# Shaping a minibinder against a hydrogenase maturation protease

The target is a hydrogenase maturation protease from the DPANN group.

Target sequence: MKKILVFGNPLVPQDSLALKVAKTLQKEFVDIEFKELDAVEEIQNEGKNLIILDVVQGLKKTIVIDNLDQIKTTSIYTMHDFDLAWNLKLLKKIGAIEEVKIIGIPMNYAKKNAVKETKKIITSLLLKNE

Starting binder sequence: NRFERRLERIEDRFFRELRVLKRKFERLEREGAPKEAYRELLRQLRRAQRRFNRDVERVIEDYNQ

Predicted complex (target, then binder):
Amino acid sequence: MKKILVFGNPLVPQDSLALKVAKTLQKEFVDIEFKELDAVEEIQNEGKNLIILDVVQGLKKTIVIDNLDQIKTTSIYTMHDFDLAWNLKLLKKIGAIEEVKIIGIPMNYAKKNAVKETKKIITSLLLKNE
Amino acid sequence: NRFERRLERIEDRFFRELRVLKRKFERLEREGAPKEAYRELLRQLRRAQRRFNRDVERVIEDYNQ
């Protein structure tokens, strides 16, 4: 079973888009588990090779982030992104995870565009081996 | 705008905590520290995150009442 971890704060509009995108795409990808995590502490229980869906500050389009140093935050709206990146860096450093890919959705982005772009990325990353 | 000011204070405290942790991380990298030092830093980061999340939830809950 292929799995995508989804992060966001439903109480913060600028930080809830990934949750909405995941809910929309869940209907279209029956063989993929979109798993919302309540706490960053649970990440290491999800395997050593992770794919994460999250809103990331500073993006103009939805992209795949392989280099965690690319994630920036200067405001409360993206604090969990900064904390997530740091958690992932530390988890890699201690050997608890090995590879991480983040599907980064731009902040303040139209849901339709985010859904379309994320669907394309998922198809490329997870379904290409058919 | 009392709601926004409370959130700003919570954010400022969290940023200060993160800056301390970032300096510790940079020190560990320079020293070639063992994994246990990084595990301790991860625990400190997660403790700060939980505090921040609780404080934000409390402010939002108070505002909605």

All structures here are computed rather than measured, as is every verdict on whether a mutation strengthens binding, weakens it or leaves it alone.

## Around target F82, E41 and M79

The first mutant carries L18M, and its predicted binding is stronger than that of the starting binder. Position 18, on the binder's first helix, rests against target F82 as either leucine or methionine. The unbranched, flexible methionine may fit the aromatic ring more comfortably. Elsewhere, binder F25 gains contact with target K93, while binder F14 and I60 lose target D83 and L11, respectively. This mutant becomes the baseline.

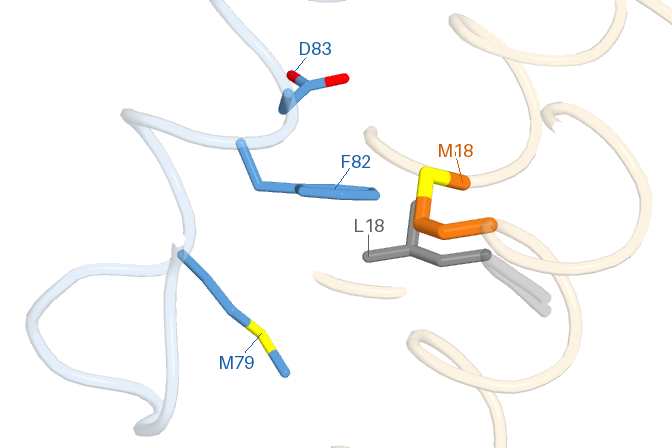
L18M is shown with the old side chain in gray, the new one in orange, and target M79, F82 and D83 in blue. Each close-up shows one of several predicted models, with close polar atoms joined by dashes; only those that persist from model to model count as bonds in the text.

Combining F25Y with R46E is expected to hurt. On the first helix, Y25 keeps the contacts with target W86 and L90 but loses K93. On the second, R46 had touched target E41 and hydrogen-bonded to target Q44 and N87. Glutamate gives up those bonds and puts a negative charge beside target E41. Repulsion is a plausible cause, although this mutant alone cannot separate the mutations.

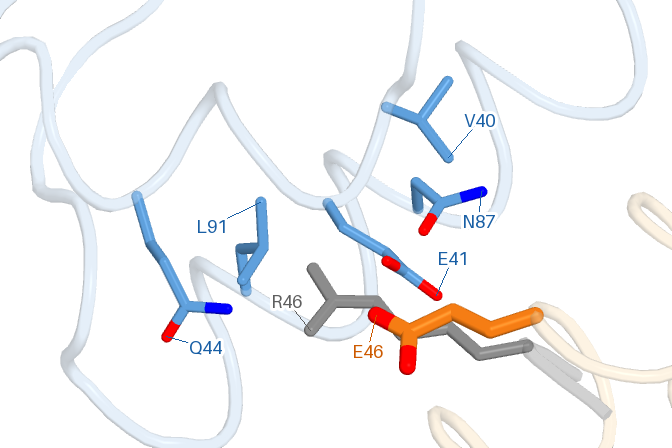
R46E is shown with target V40, E41, Q44, N87 and L91.

With F15Y and L41A, predicted binding is much weaker. On the first helix, F15 lay against target T73 and M79; tyrosine keeps M79, trades T73 for I76 and hydrogen-bonds to the I76 backbone. On the second, A41 still reaches target L90, but offers far less nonpolar surface than leucine. The salt bridge from binder R50 to target E41 also disappears. Thinner packing or the cost of burying a hydroxyl could outweigh the new bond.

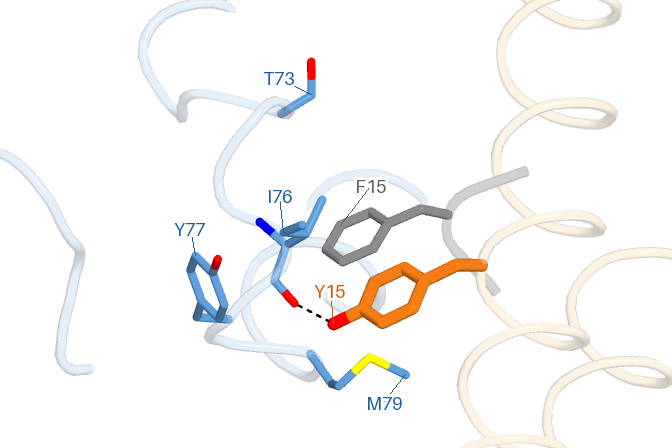
F15Y appears alongside target T73, I76, Y77 and M79.

## The patch at target K93

The pair F25L and Y38N is expected to hurt badly. In the baseline, F25 covers target W86, L90 and K93, while Y38 meets K93 from the binder's second helix. The mutant cannot be placed reliably on the target, so its contacts are unknown. Replacing both rings with smaller side chains probably strips too much packing from this patch.

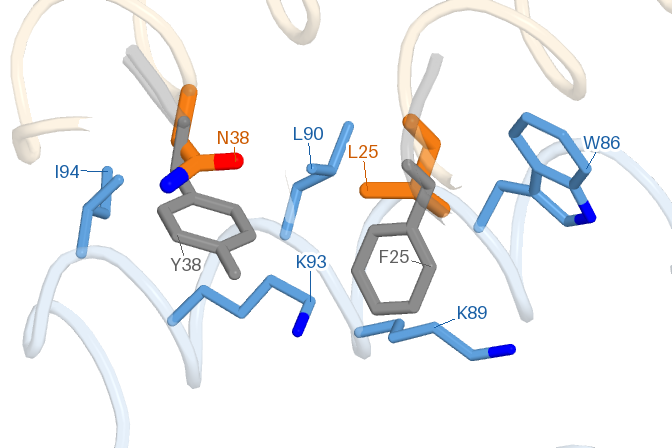
F25L and Y38N are shown with target W86, K89, L90, K93 and I94.

Y38F, on its own, weakens predicted binding. The ring still meets target K93 and now touches L90 too, but binder F25 loses target K93 and binder R46 loses its hydrogen bond to target Q44. The tyrosine hydroxyl has no modelled hydrogen bond to the target, so its value may lie in positioning the ring or facing solvent.

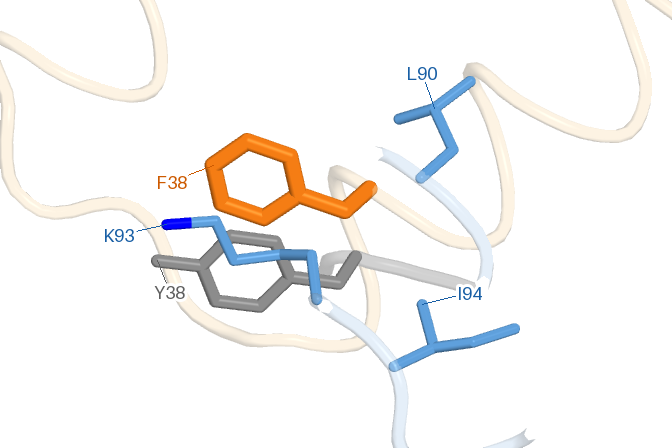
Y38F is drawn with target L90, K93 and I94.

## The loop at target I76

Predicted binding is weaker when E11V and M18V are made together on the first helix. E11 had hydrogen-bonded to the backbone of target I76; valine touches I76 and M79, but its side chain cannot make that bond. V18 remains against target F82 with a shorter reach. Valine also branches close to the backbone and suits helices poorly, so either mutation could be responsible.

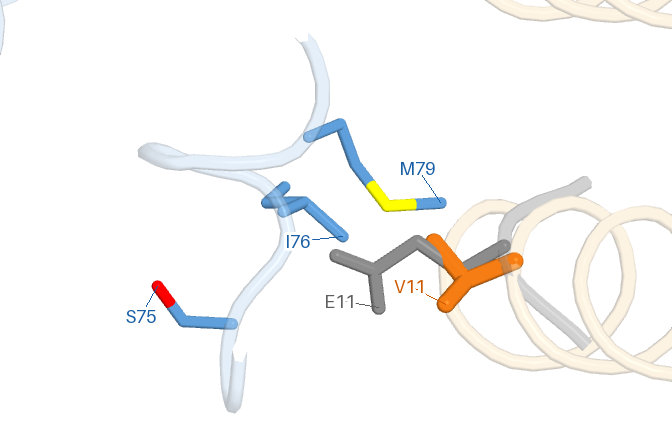
E11V is shown with target S75, I76 and M79.

E11Q leaves predicted binding about the same. Glutamine stays against target I76 without the backbone hydrogen bond. That bond therefore looks dispensable, and its loss is unlikely to explain the preceding mutant by itself. The baseline keeps E11.

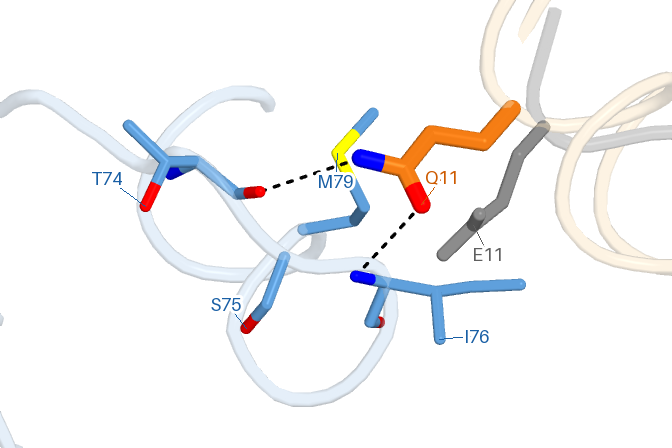
E11Q appears with target T74, S75, I76 and M79.

Together, F25Y and F52Y are expected to make little difference. Y25 holds target W86 and L90 but releases K93. On the second helix, F52 had rested on target I76 and M79, whereas tyrosine only grazes M79. Binder R46 gains a salt bridge to target E42 as binder R50 loses its bridge to target E41. Gains and losses may cancel, and neither mutation is kept.

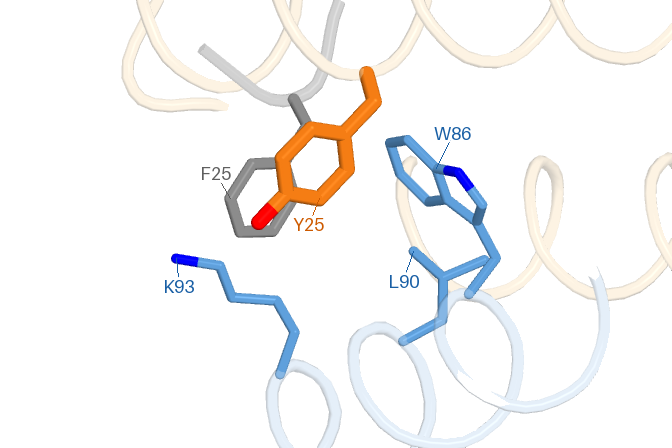
F25Y is drawn with target W86, L90 and K93.

## The helical face from target W86 to I94

For E29H with K35S, predicted binding is far weaker. E29, on the first helix, had formed a salt bridge with target K93, and K35, on the second, had leaned on target I94. No dependable arrangement emerges for the mutant. A mostly neutral histidine would lose the charge pairing, and serine lacks lysine's long hydrocarbon stem, but their separate costs are unknown.

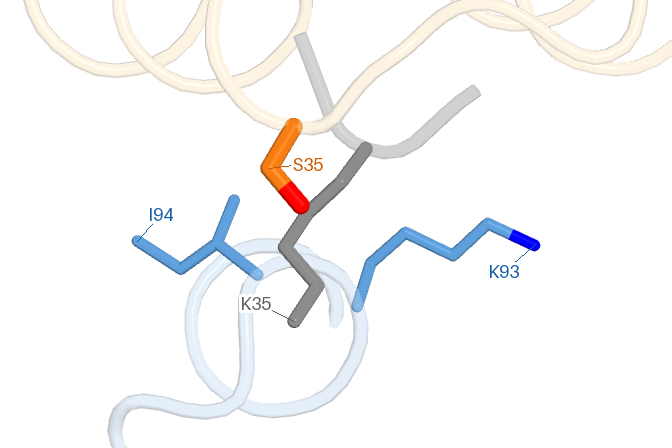
K35S is shown with target K93 and I94.

Made alone, F25Y has little effect on predicted binding. The ring again keeps target W86 and L90 while losing K93, so an added hydroxyl seems tolerable. This points to R46E as the damaging half of the earlier F25Y and R46E pair. The baseline retains F25.

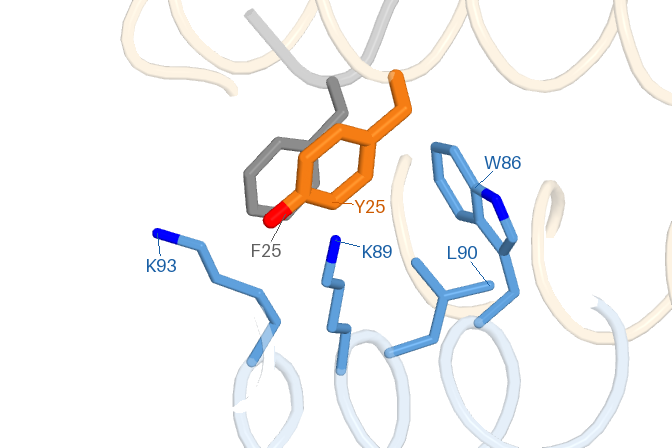
F25Y appears with target W86, K89, L90 and K93.

The mutant carrying K35L and R50K is predicted to bind about as well as the baseline. L35 touches target K93 as well as I94, consistent with position 35 supplying nonpolar surface more than charge. Farther along the second helix, K50 has no lasting contact where arginine paired with target E41. The binder shifts, bringing its L21 onto target W86, which may compensate. Neither mutation is carried forward.

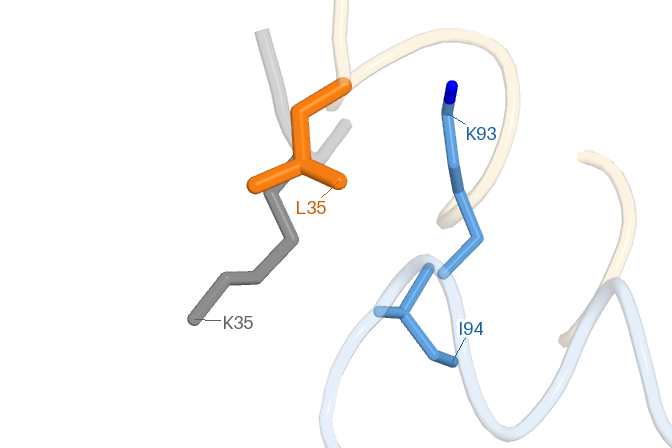
K35L is drawn with target K93 and I94.

L41I is expected to hurt. Both isomers touch target L90, but the surrounding packing changes: binder Y38 gains L90, binder L45 loses it, and binder F25 loses target K93. Moving the branch nearer the backbone may disturb this cluster even though size and hydrophobicity hardly change.

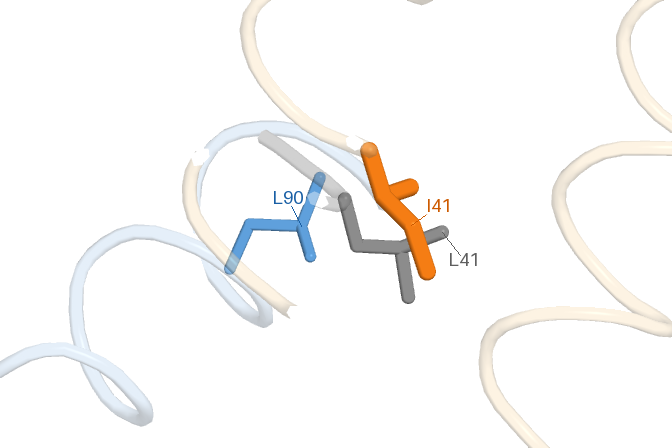
L41I is shown with target L90.

Pairing F25L with L45F gives weaker predicted binding. L25 reaches only target W86, giving up L90 and K93. On the second helix, F45 keeps target W86 and N87 but exchanges L90 for D83. Both positions thus withdraw from target L90, and a nonpolar ring lands beside a carboxylate; either effect could contribute.

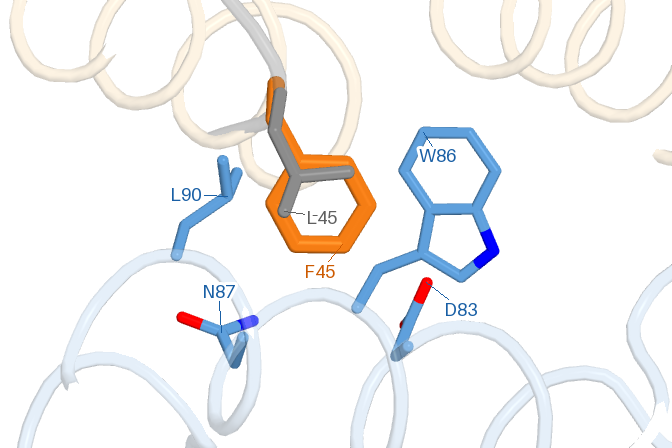
L45F appears with target D83, W86, N87 and L90.

With Y38Q, predicted binding is much weaker. The tyrosine had lain against target K93, and the mutant has no trustworthy bound model. Glutamine is polar and flexible, with no broad face to lay along a lysine. Alongside the smaller loss from phenylalanine and the large loss in the mutant containing asparagine, this suggests that the ring matters greatly and its hydroxyl adds something further.

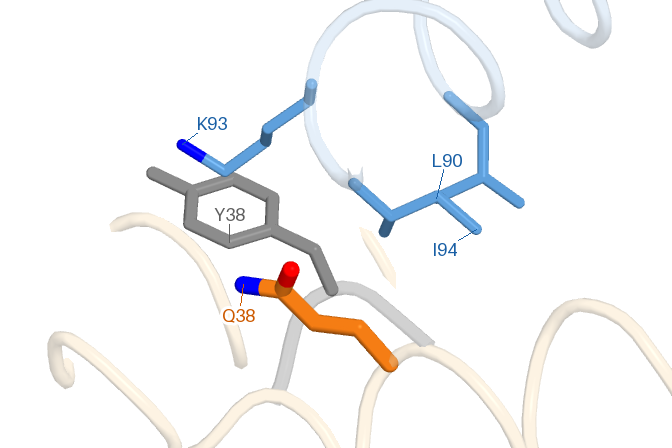
Y38Q is drawn with target L90, K93 and I94.

L45A is expected to be roughly neutral. Alanine keeps target W86 but no longer reaches N87 or L90, and the binder settles differently. Its M18 and L21 meet target W86 and its K22 forms a salt bridge with target D83, while its F14 and F15 leave target M79. The rearrangement may offset the missing bulk. L45 stays in the baseline.

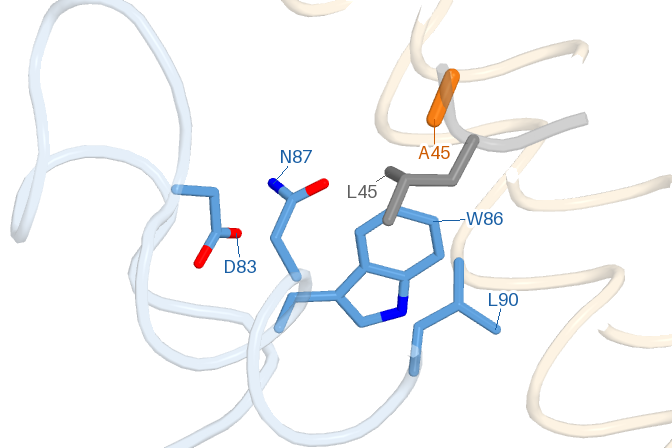
L45A is shown with target D83, W86, N87 and L90.

Predicted binding becomes far weaker with L42I and L45K. Both leucines, a turn apart on the second helix, had contacted target N87 and L90, and the mutant's placement is too uncertain to interpret. Since alanine is tolerated at 45, lost bulk alone is an unlikely explanation. Burying a charge there, or changing the branching at 42, is more plausible.

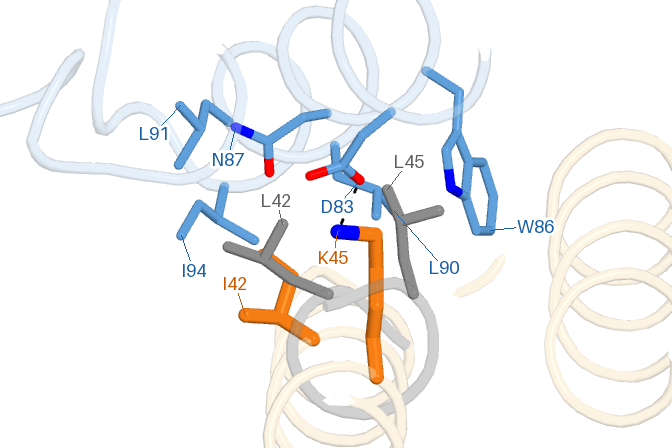
L45K and L42I appear with target D83, W86, N87, L90, L91 and I94.

## The first binder helix and the surface near target M79

N1S with L21V is expected to help. Neither position, at the binder's N-terminus and in its first helix respectively, holds a consistent target contact before or after. Binder M18 does gain target W86, perhaps through a small packing adjustment, but the contacts do not clearly explain the result. Both mutations join L18M in the baseline.

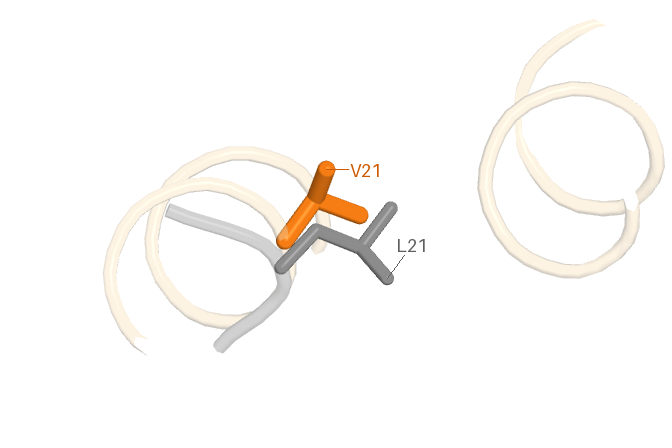
L21V is shown with no target residue near enough to draw.

Adding F14H and L41M makes predicted binding stronger. On the first helix, H14 preserves phenylalanine's contact with target M79 and adds a hydrogen bond to target D83; a polar ring plausibly suits this boundary between nonpolar and acidic surface. M41 stays on target L90 and may adapt more readily than isoleucine. Binder R46 also gains a salt bridge to target E42 and a hydrogen bond to the target E41 backbone, while binder R50 loses its salt bridge. The credit cannot be divided, and both mutations enter the baseline.

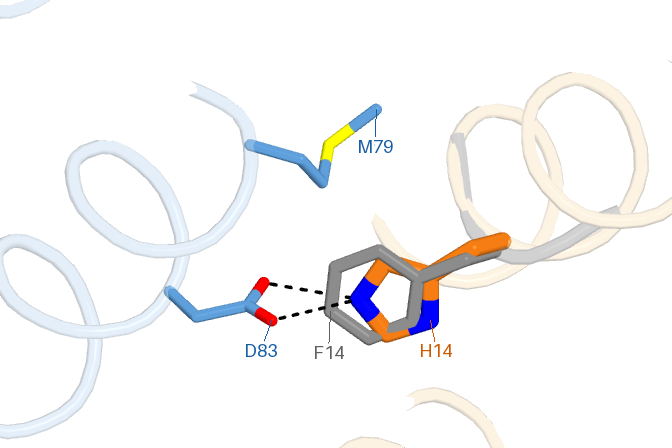
F14H is drawn with target M79 and D83.

On this baseline, F52Y leaves predicted binding essentially unchanged. Tyrosine retains target M79, loses I76 and makes no hydrogen bond to the target. As before, the hydroxyl seems tolerated without being useful, and F52 stays.

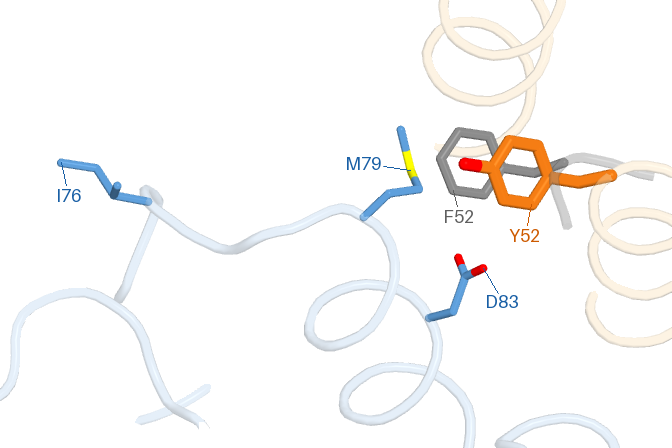
F52Y appears with target I76, M79 and D83.

## The interface as a whole

The best design carries N1S, F14H, L18M, L21V and L41M, and its predicted binding is much stronger than that of the starting binder. Its interface is modelled with confidence, and in this final model V21 does touch target W86.

Final binder sequence: SRFERRLERIEDRHFREMRVVKRKFERLEREGAPKEAYREMLRQLRRAQRRFNRDVERVIEDYNQ

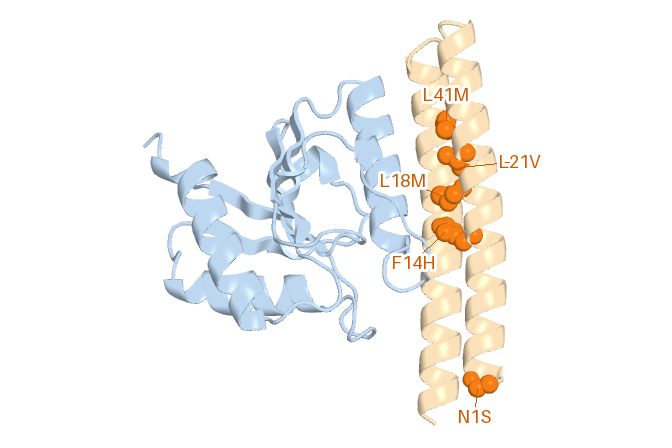
The whole final complex shows the target in pale blue, the binder in pale orange and the side chains that differ from the start as orange spheres.

The predictions favor a binder that covers target W86, L90 and K93 with aromatic and aliphatic side chains. Tyrosine at binder position 38 is the clearest preference, accompanied by phenylalanine or tyrosine at 25, methionine or leucine at 41, and methionine at 18 against target F82. Glutamate at 29 opposite target K93, a long side chain at 35 and leucine at 42 also look worth keeping, though that evidence comes from paired mutations.

Beside this patch, the predictions favor polar partners: arginine at 46 for target E41, E42, Q44 and N87, and possibly histidine at 14 for target D83. Binder Q49 hydrogen-bonds to target D83 and N87 but is never varied. Rings at 15 and 52 cover target M79, while positions 11, 45 and 50 allow some latitude.

The predictions argue against replacing Y38, placing isoleucine at 41 or putting an acid at 46. Less certainly, they disfavor leucine at 25, lysine or phenylalanine at 45, tyrosine at 15 paired with alanine at 41, and valines at 11 and 18.